# Side-chain swaps in a nanobody against the microcephalin BRCT domain

The target was a BRCT domain of human microcephalin.

Target sequence: YRGTLFADQPAMFVSPASSPPVAKLCELVHLCGGRVSQVPRQASIVIGPYSGKKKATVKYLSEKWVLDSITQHKVCAPENYLL

Starting nanobody, numbered sequentially rather than by an antibody scheme: QVQLVESGGGMVQPGGSLRLSCAASGFGSGVLAMSWVRRAPGKGPEWVSSIFPLVEFTLYADSVKGRFTISRDNAKNTLYLQMNSLKPEDTALYYCAKISLTPSGQRIDWGQGTQVTVSS

Predicted complex (target, then binder):
Amino acid sequence: YRGTLFADQPAMFVSPASSPPVAKLCELVHLCGGRVSQVPRQASIVIGPYSGKKKATVKYLSEKWVLDSITQHKVCAPENYLL
Amino acid sequence: QVQLVESGGGMVQPGGSLRLSCAASGFGSGVLAMSWVRRAPGKGPEWVSSIFPLVEFTLYADSVKGRFTISRDNAKNTLYLQMNSLKPEDTALYYCAKISLTPSGQRIDWGQGTQVTVSS
């Protein structure tokens, strides 16, 4: 079964360079009710290091946004995790 | 049914060390994270450190990096916090927290806390 912490969040793309490793972080997002996109162009949130051109409509967040949201039992304000 | 019991607190001089333990019992399914949170006199709760077993990842507050080490013994279902180079500002009631998946979603469980006092 899955949690609902990220159920209301838009699709997320997790950087292949993320720490924790991308496969595990995607699994954690999924277990917490989030949606993971396979490509960054289909995501409104990008997690981890991103070297491409950033779009104004997309939030580029640290991996800590995911982890802190879990430990604080609430979706943390993304403004505190912008990369 | 889930119970978390902290131990290992006490009085120590500045520069000293303590090791806190948090024993878990009566737990349900999937652990997402375990955390240490402290409450100093007259202050609100301050997150100290977390461990995420699924991703084998640890995080620390800046104020404790390099001095504290979080760890977990899966066989004993026990969370630890090794605290070195203690300072008077580390004086607080230290709580263990467990964030887990349940059929109804995610839940957080808290221990009762163990007191750490650092003074000359």

All structures and binding effects below were predicted by a model, and none is an experimental finding.

## 1. L54I

Predicted affinity improved with L54I, in the binder's CDR2. Leucine had rested against target helix residues E27 and L28, whereas isoleucine kept only L28. Branching nearer the backbone may have suited this surface, though the contacts alone did not explain the gain. This mutant became the running best.

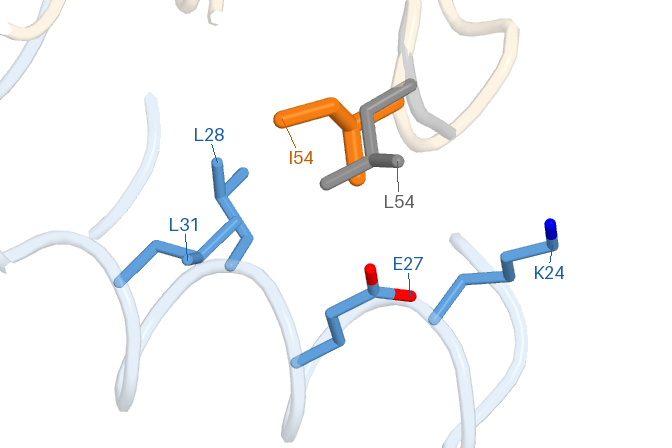
L54I beside target K24, E27, L28 and L31, with the old side chain gray, the new one orange and target residues blue. Throughout, dashed lines are the polar contacts of just the one model drawn; the text follows the consensus of the predictions, so the two can differ.

## 2. I99T

Basically, I99T in CDR3 left modelled binding as it was. Isoleucine had skimmed target I70, T71 and H73, while the smaller, polar threonine settled against I70. Binder S50 gained a hydrogen bond to target T71 as binder F52 lost its contact there, so gains and losses may have cancelled. The swap was not kept.

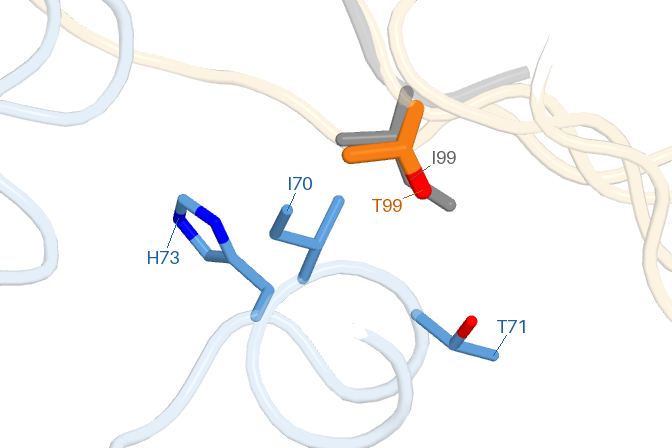
I99T with target I70, T71 and H73.

## 3. F52M, V55L and L101Y

In short, the prediction for F52M and V55L in CDR2 with L101Y in CDR3 was far worse. Binder F52 had covered target L67, I70 and T71, binder V55 had met target P20, K24 and L28, and binder L101 had reached target L31. The mutant could not be placed reliably and was discarded. Reshaping these largely hydrophobic contacts probably spoiled the fit, but no single swap could be blamed.

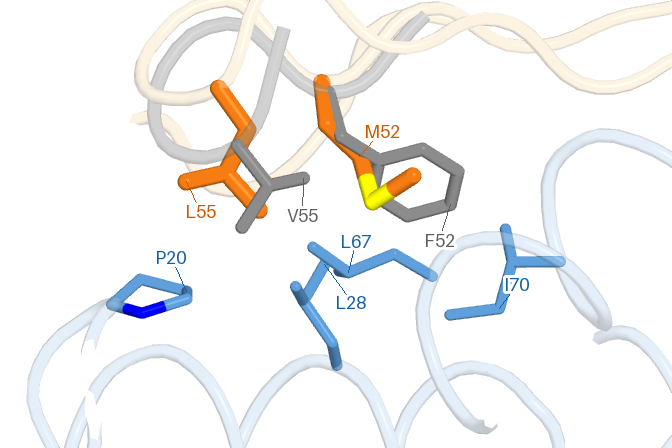
V55L and F52M with target P20, L28, L67 and I70, the old binder overlaid on the new pose.

## 4. S29I

With S29I in the binder's CDR1, the complex was expected to be far less stable. Serine had only grazed target Y1, and the mutant had no trustworthy docked position. So faint a contact did not explain the loss, although the loop may have needed a small or polar residue here. Serine stayed.

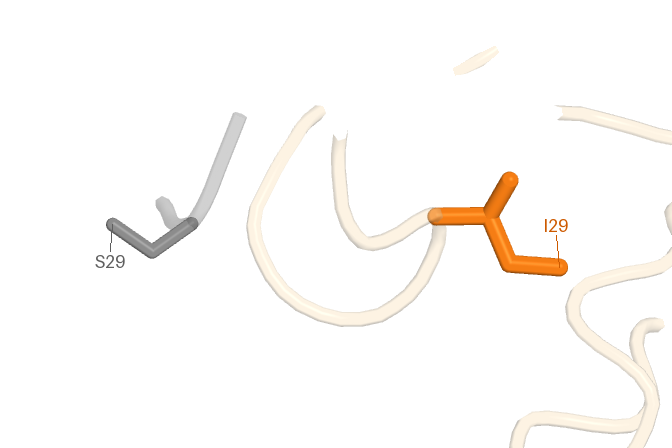
S29I, the old binder overlaid on the new pose, with no target residue near enough to draw.

## 5. T102V

Computed affinity was essentially unaltered by T102V in CDR3. Threonine and valine, which are similar in shape, both just brushed target Y1, suggesting that the hydroxyl mattered little. A backbone hydrogen bond appeared between binder Q106 and target H73, but the running best stood.

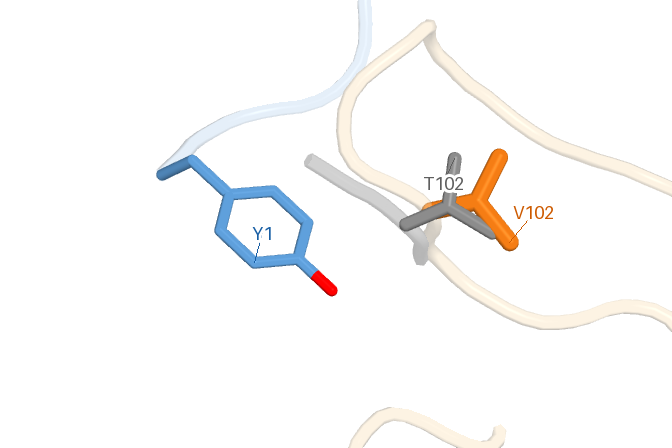
T102V with target Y1.

## 6. S29F

What S29F did was sharply reduce predicted binding. The CDR1 serine had lightly touched target Y1, and with phenylalanine the model found no convincing complex. Both an aliphatic and an aromatic replacement had now fared badly, pointing to a dislike of hydrophobic bulk here. The swap was dropped.

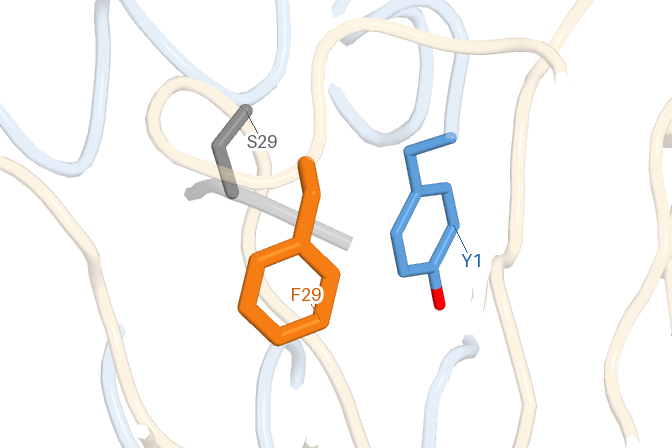
S29F with target Y1.

## 7. V55Y

Summed up briefly, V55Y in CDR2 was far worse in the model. Valine had nestled among target P20, K24 and L28, while the tyrosine mutant gave no dependable arrangement. The phenol ring was probably too large for this spot beside the target helix. Valine was retained.

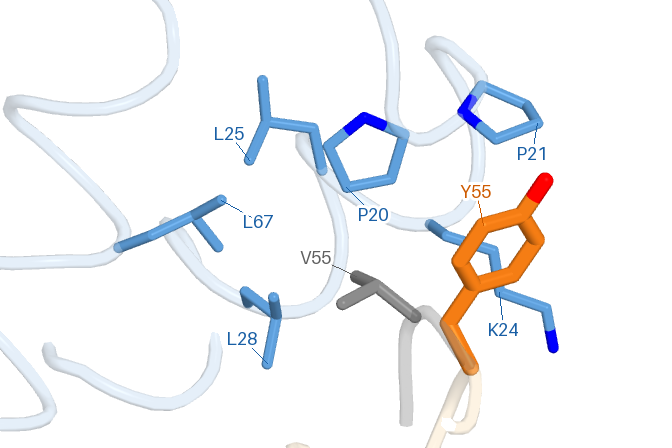
V55Y with target P20, P21, K24, L25, L28 and L67.

## 8. R107T

Once the binder acquired R107T in CDR3, the modelled complex was about as stable as before. Arginine and threonine each made only glancing contact with target H73, so neither length nor positive charge seemed important here. The running best did not change.

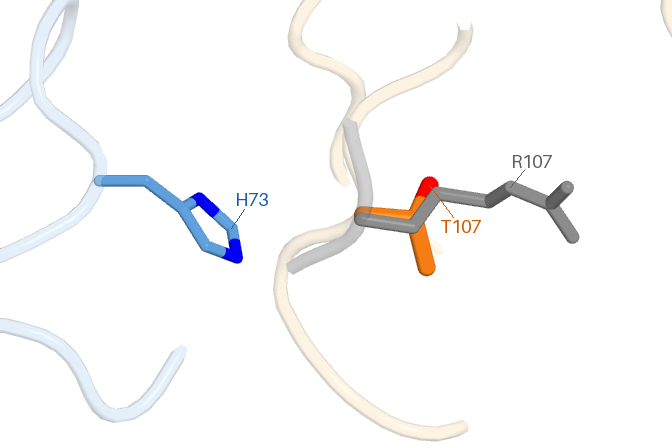
R107T with target H73.

## 9. V31T, I54L and Q106L

For V31T in CDR1, I54L in CDR2 and Q106L in CDR3 together, predicted affinity was compromised. Binder position 31 had no steady partner before or after, and position 54 traded its hold on target L28 for a faint touch on target L31.

Binder Q106 had lain against target G3 and L5, hydrogen bonding to the L5 backbone. Leucine reached target R2, L5, C32 and H73, with backbone hydrogen bonds to R2 and H73, but its side chain could not replace glutamine's bond. That loss may have contributed, though the swaps were not separated. None was kept.

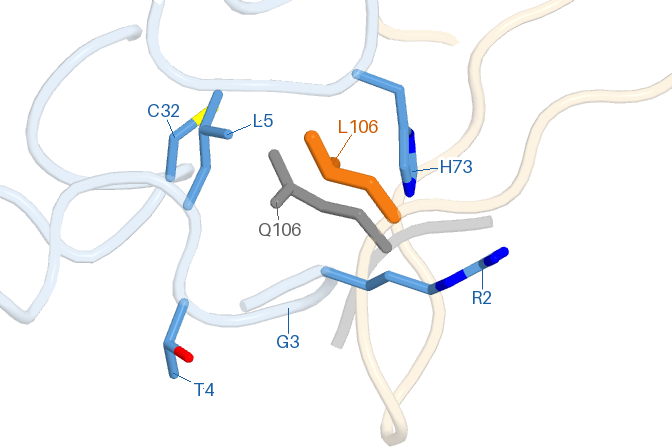
Q106L with target R2, G3, T4, L5, C32 and H73.

## 10. G30N, I54L and F57Y

The net effect of G30N in CDR1 with I54L and F57Y in CDR2 was to reduce computed binding. Binder N30 came within grazing distance of target Y1, while binder L54 again gave up target L28. Binder Y57 kept phenylalanine's contacts with target S19, P20 and L67 and added hydrogen bonding to S19. This apparently did not offset the losses, which included binder V55 leaving target P20. The mutant was set aside.

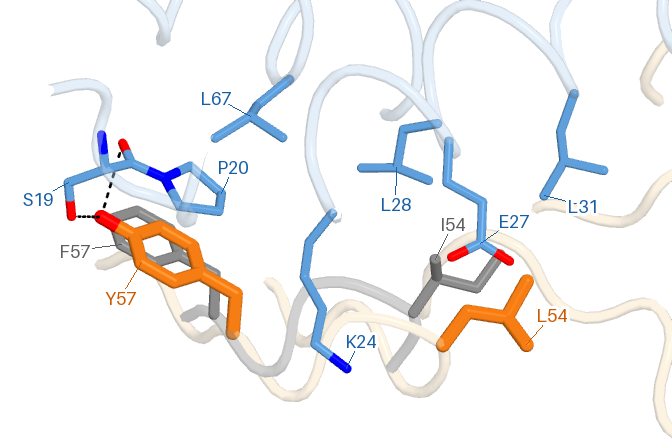
F57Y and I54L with target S19, P20, K24, E27, L28, L31 and L67.

## 11. R107Y

In a word, the prediction for R107Y was neutral. Tyrosine, like arginine and threonine at this CDR3 position, hardly engaged target H73. Such different side chains behaving alike suggested a tolerant site at the rim of the interface. Arginine remained.

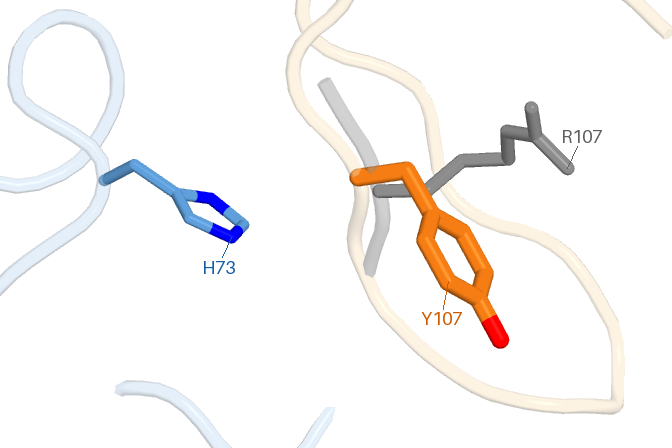
R107Y with target H73.

## 12. Q106F

Given Q106F in CDR3, the complex was predicted to be less stable. Phenylalanine lay against target L5, C32 and H73 but lost glutamine's contact with target G3 and its hydrogen bond to the L5 backbone. Made alone, this swap gave cleaner evidence that these target loops preferred a polar partner to a hydrophobic one. It was not carried forward.

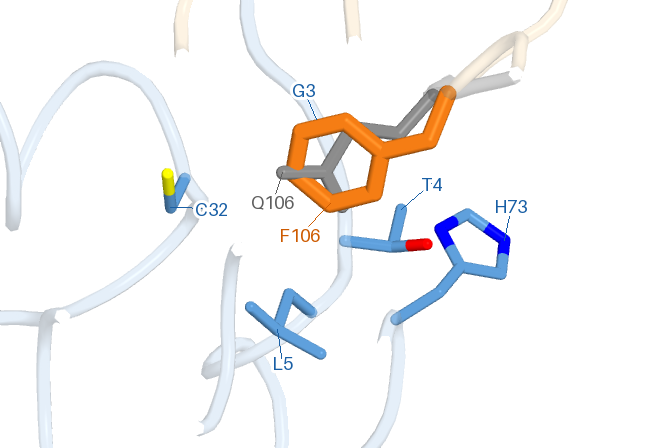
Q106F with target G3, T4, L5, C32 and H73.

## 13. V55M

Modelled affinity was slightly compromised by V55M in CDR2. Methionine met target P20, K24 and L28 just as valine had, but contacts shifted elsewhere, with binder L32 moving from target C32 to L31 and binder P103 leaving target Y1. The longer, flexible chain may have fitted only by nudging the binder. Valine stayed.

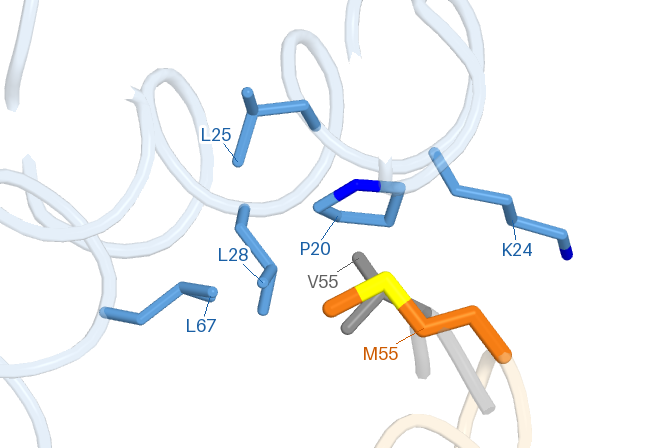
V55M with target P20, K24, L25, L28 and L67.

## 14. I99R

What I99R in CDR3 did, basically, was boost predicted binding. Where isoleucine had merely skirted the surface, arginine hydrogen bonded to the backbone of target I70 and T71 and leaned on target H73. Backbone carbonyls near a helix end are often free to accept hydrogen bonds, which may explain why a long donor suited this site. The mutant became the running best.

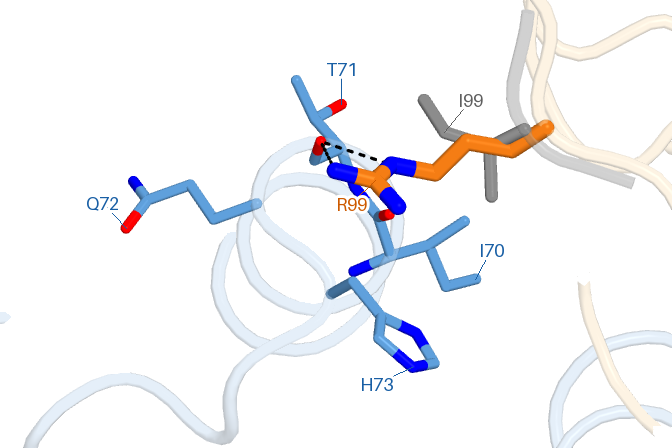
I99R with target I70, T71, Q72 and H73.

## 15. R99E

The one-word verdict on R99E, as modelled, was neutral. Glutamate gave up arginine's bonds to the target backbone, instead resting on target I70 and hydrogen bonding to target H73. Since reversing the charge made little difference, reach and hydrogen bonding probably mattered more than sign, consistent with the short threonine bringing no gain. The running best kept arginine.

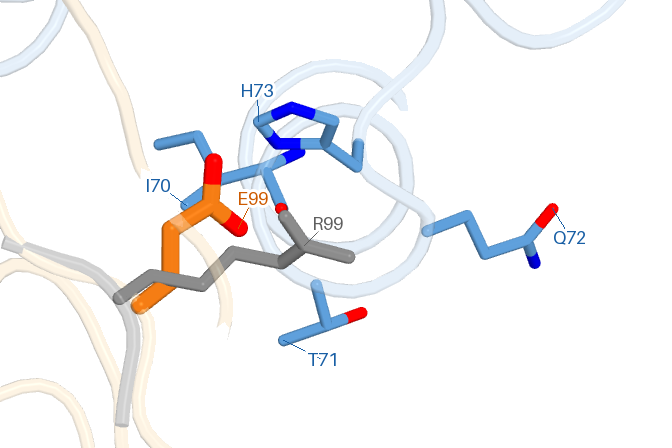
R99E with target I70, T71, Q72 and H73.

## 16. A33V, F57S and Q106E

With A33V in CDR1, F57S in CDR2 and Q106E in CDR3, the complex was expected to be more stable. Binder V33 sat against target I70, which alanine had scarcely reached. Binder S57 kept only traces of phenylalanine's contacts with target P20 and L67, and lost S19. Binder E106 preserved glutamine's contact with target G3 and its hydrogen bond, by now directed to target H73.

Better hydrophobic filling at binder position 33 was a plausible reason, but no swap was isolated. All were carried into the new running best.

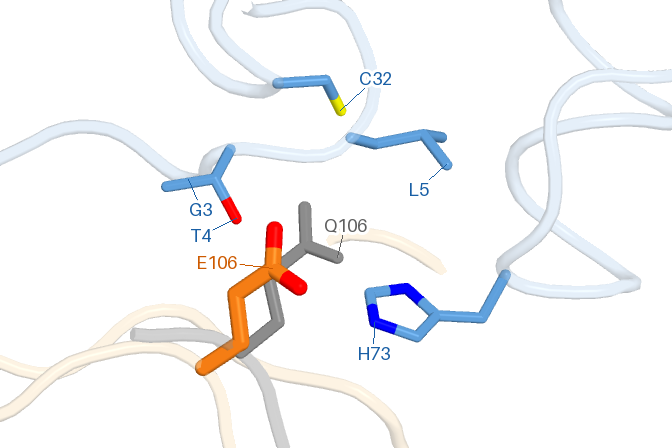
Q106E with target G3, T4, L5, C32 and H73.

## 17. I54L

Predicted affinity slipped slightly with the CDR2 reversion I54L. Leucine retained isoleucine's contacts with target E27 and L28 and added target K24, so lost contact did not explain the result. It agreed with the first mutant in favoring isoleucine, which was kept.

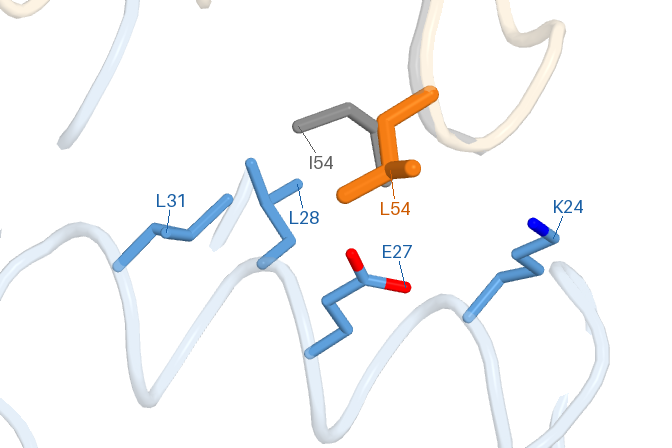
I54L with target K24, E27, L28 and L31.

## What this target wanted from a binder

The overall best was mutant 16, which carried A33V, L54I, F57S, I99R and Q106E. It was predicted to bind far better than the starting nanobody, with a confidently modelled interface.

Final sequence: QVQLVESGGGMVQPGGSLRLSCAASGFGSGVLVMSWVRRAPGKGPEWVSSIFPIVESTLYADSVKGRFTISRDNAKNTLYLQMNSLKPEDTALYYCAKRSLTPSGERIDWGQGTQVTVSS

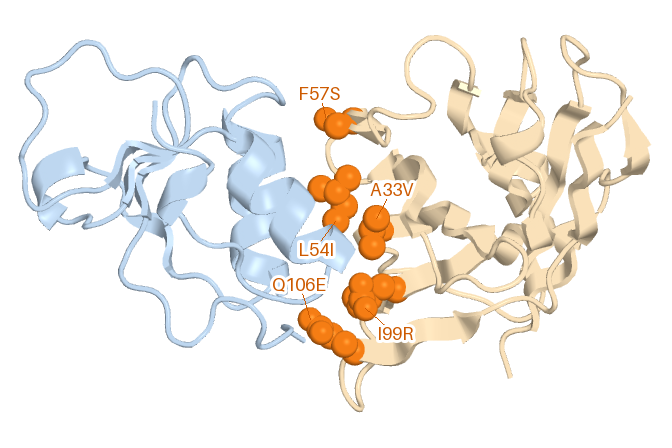
The whole final complex, with the target pale blue, the binder pale orange and side chains that differ from the start as orange spheres.

The predictions favored a hydrophobic core against the target's helices. Binder F52, L59, V33 and framework W47 together covered target L67, I70 and T71, while binder L32 met target C32. Compact, beta-branched side chains did best at binder positions 54 and 55, with isoleucine against target E27 and L28 and valine among target P20, K24, L25 and L28.

In CDR3, binder L101 and P103 gathered around target Y1, and the predictions favored long polar side chains at positions 99 and 106, near target H73. Either charge served at 99, although the final arginine's only clear contact was with H73. Glutamine or glutamate at 106 supplied a hydrogen bond. Binder positions 102 and 107 tolerated the swaps tried, and the ring at 57 was dispensable, at least alongside A33V and Q106E.

The predictions argued against bulky hydrophobic residues at binder position 29, side chains larger than valine at 55, and hydrophobic replacements at 106, even when these reached more of the target.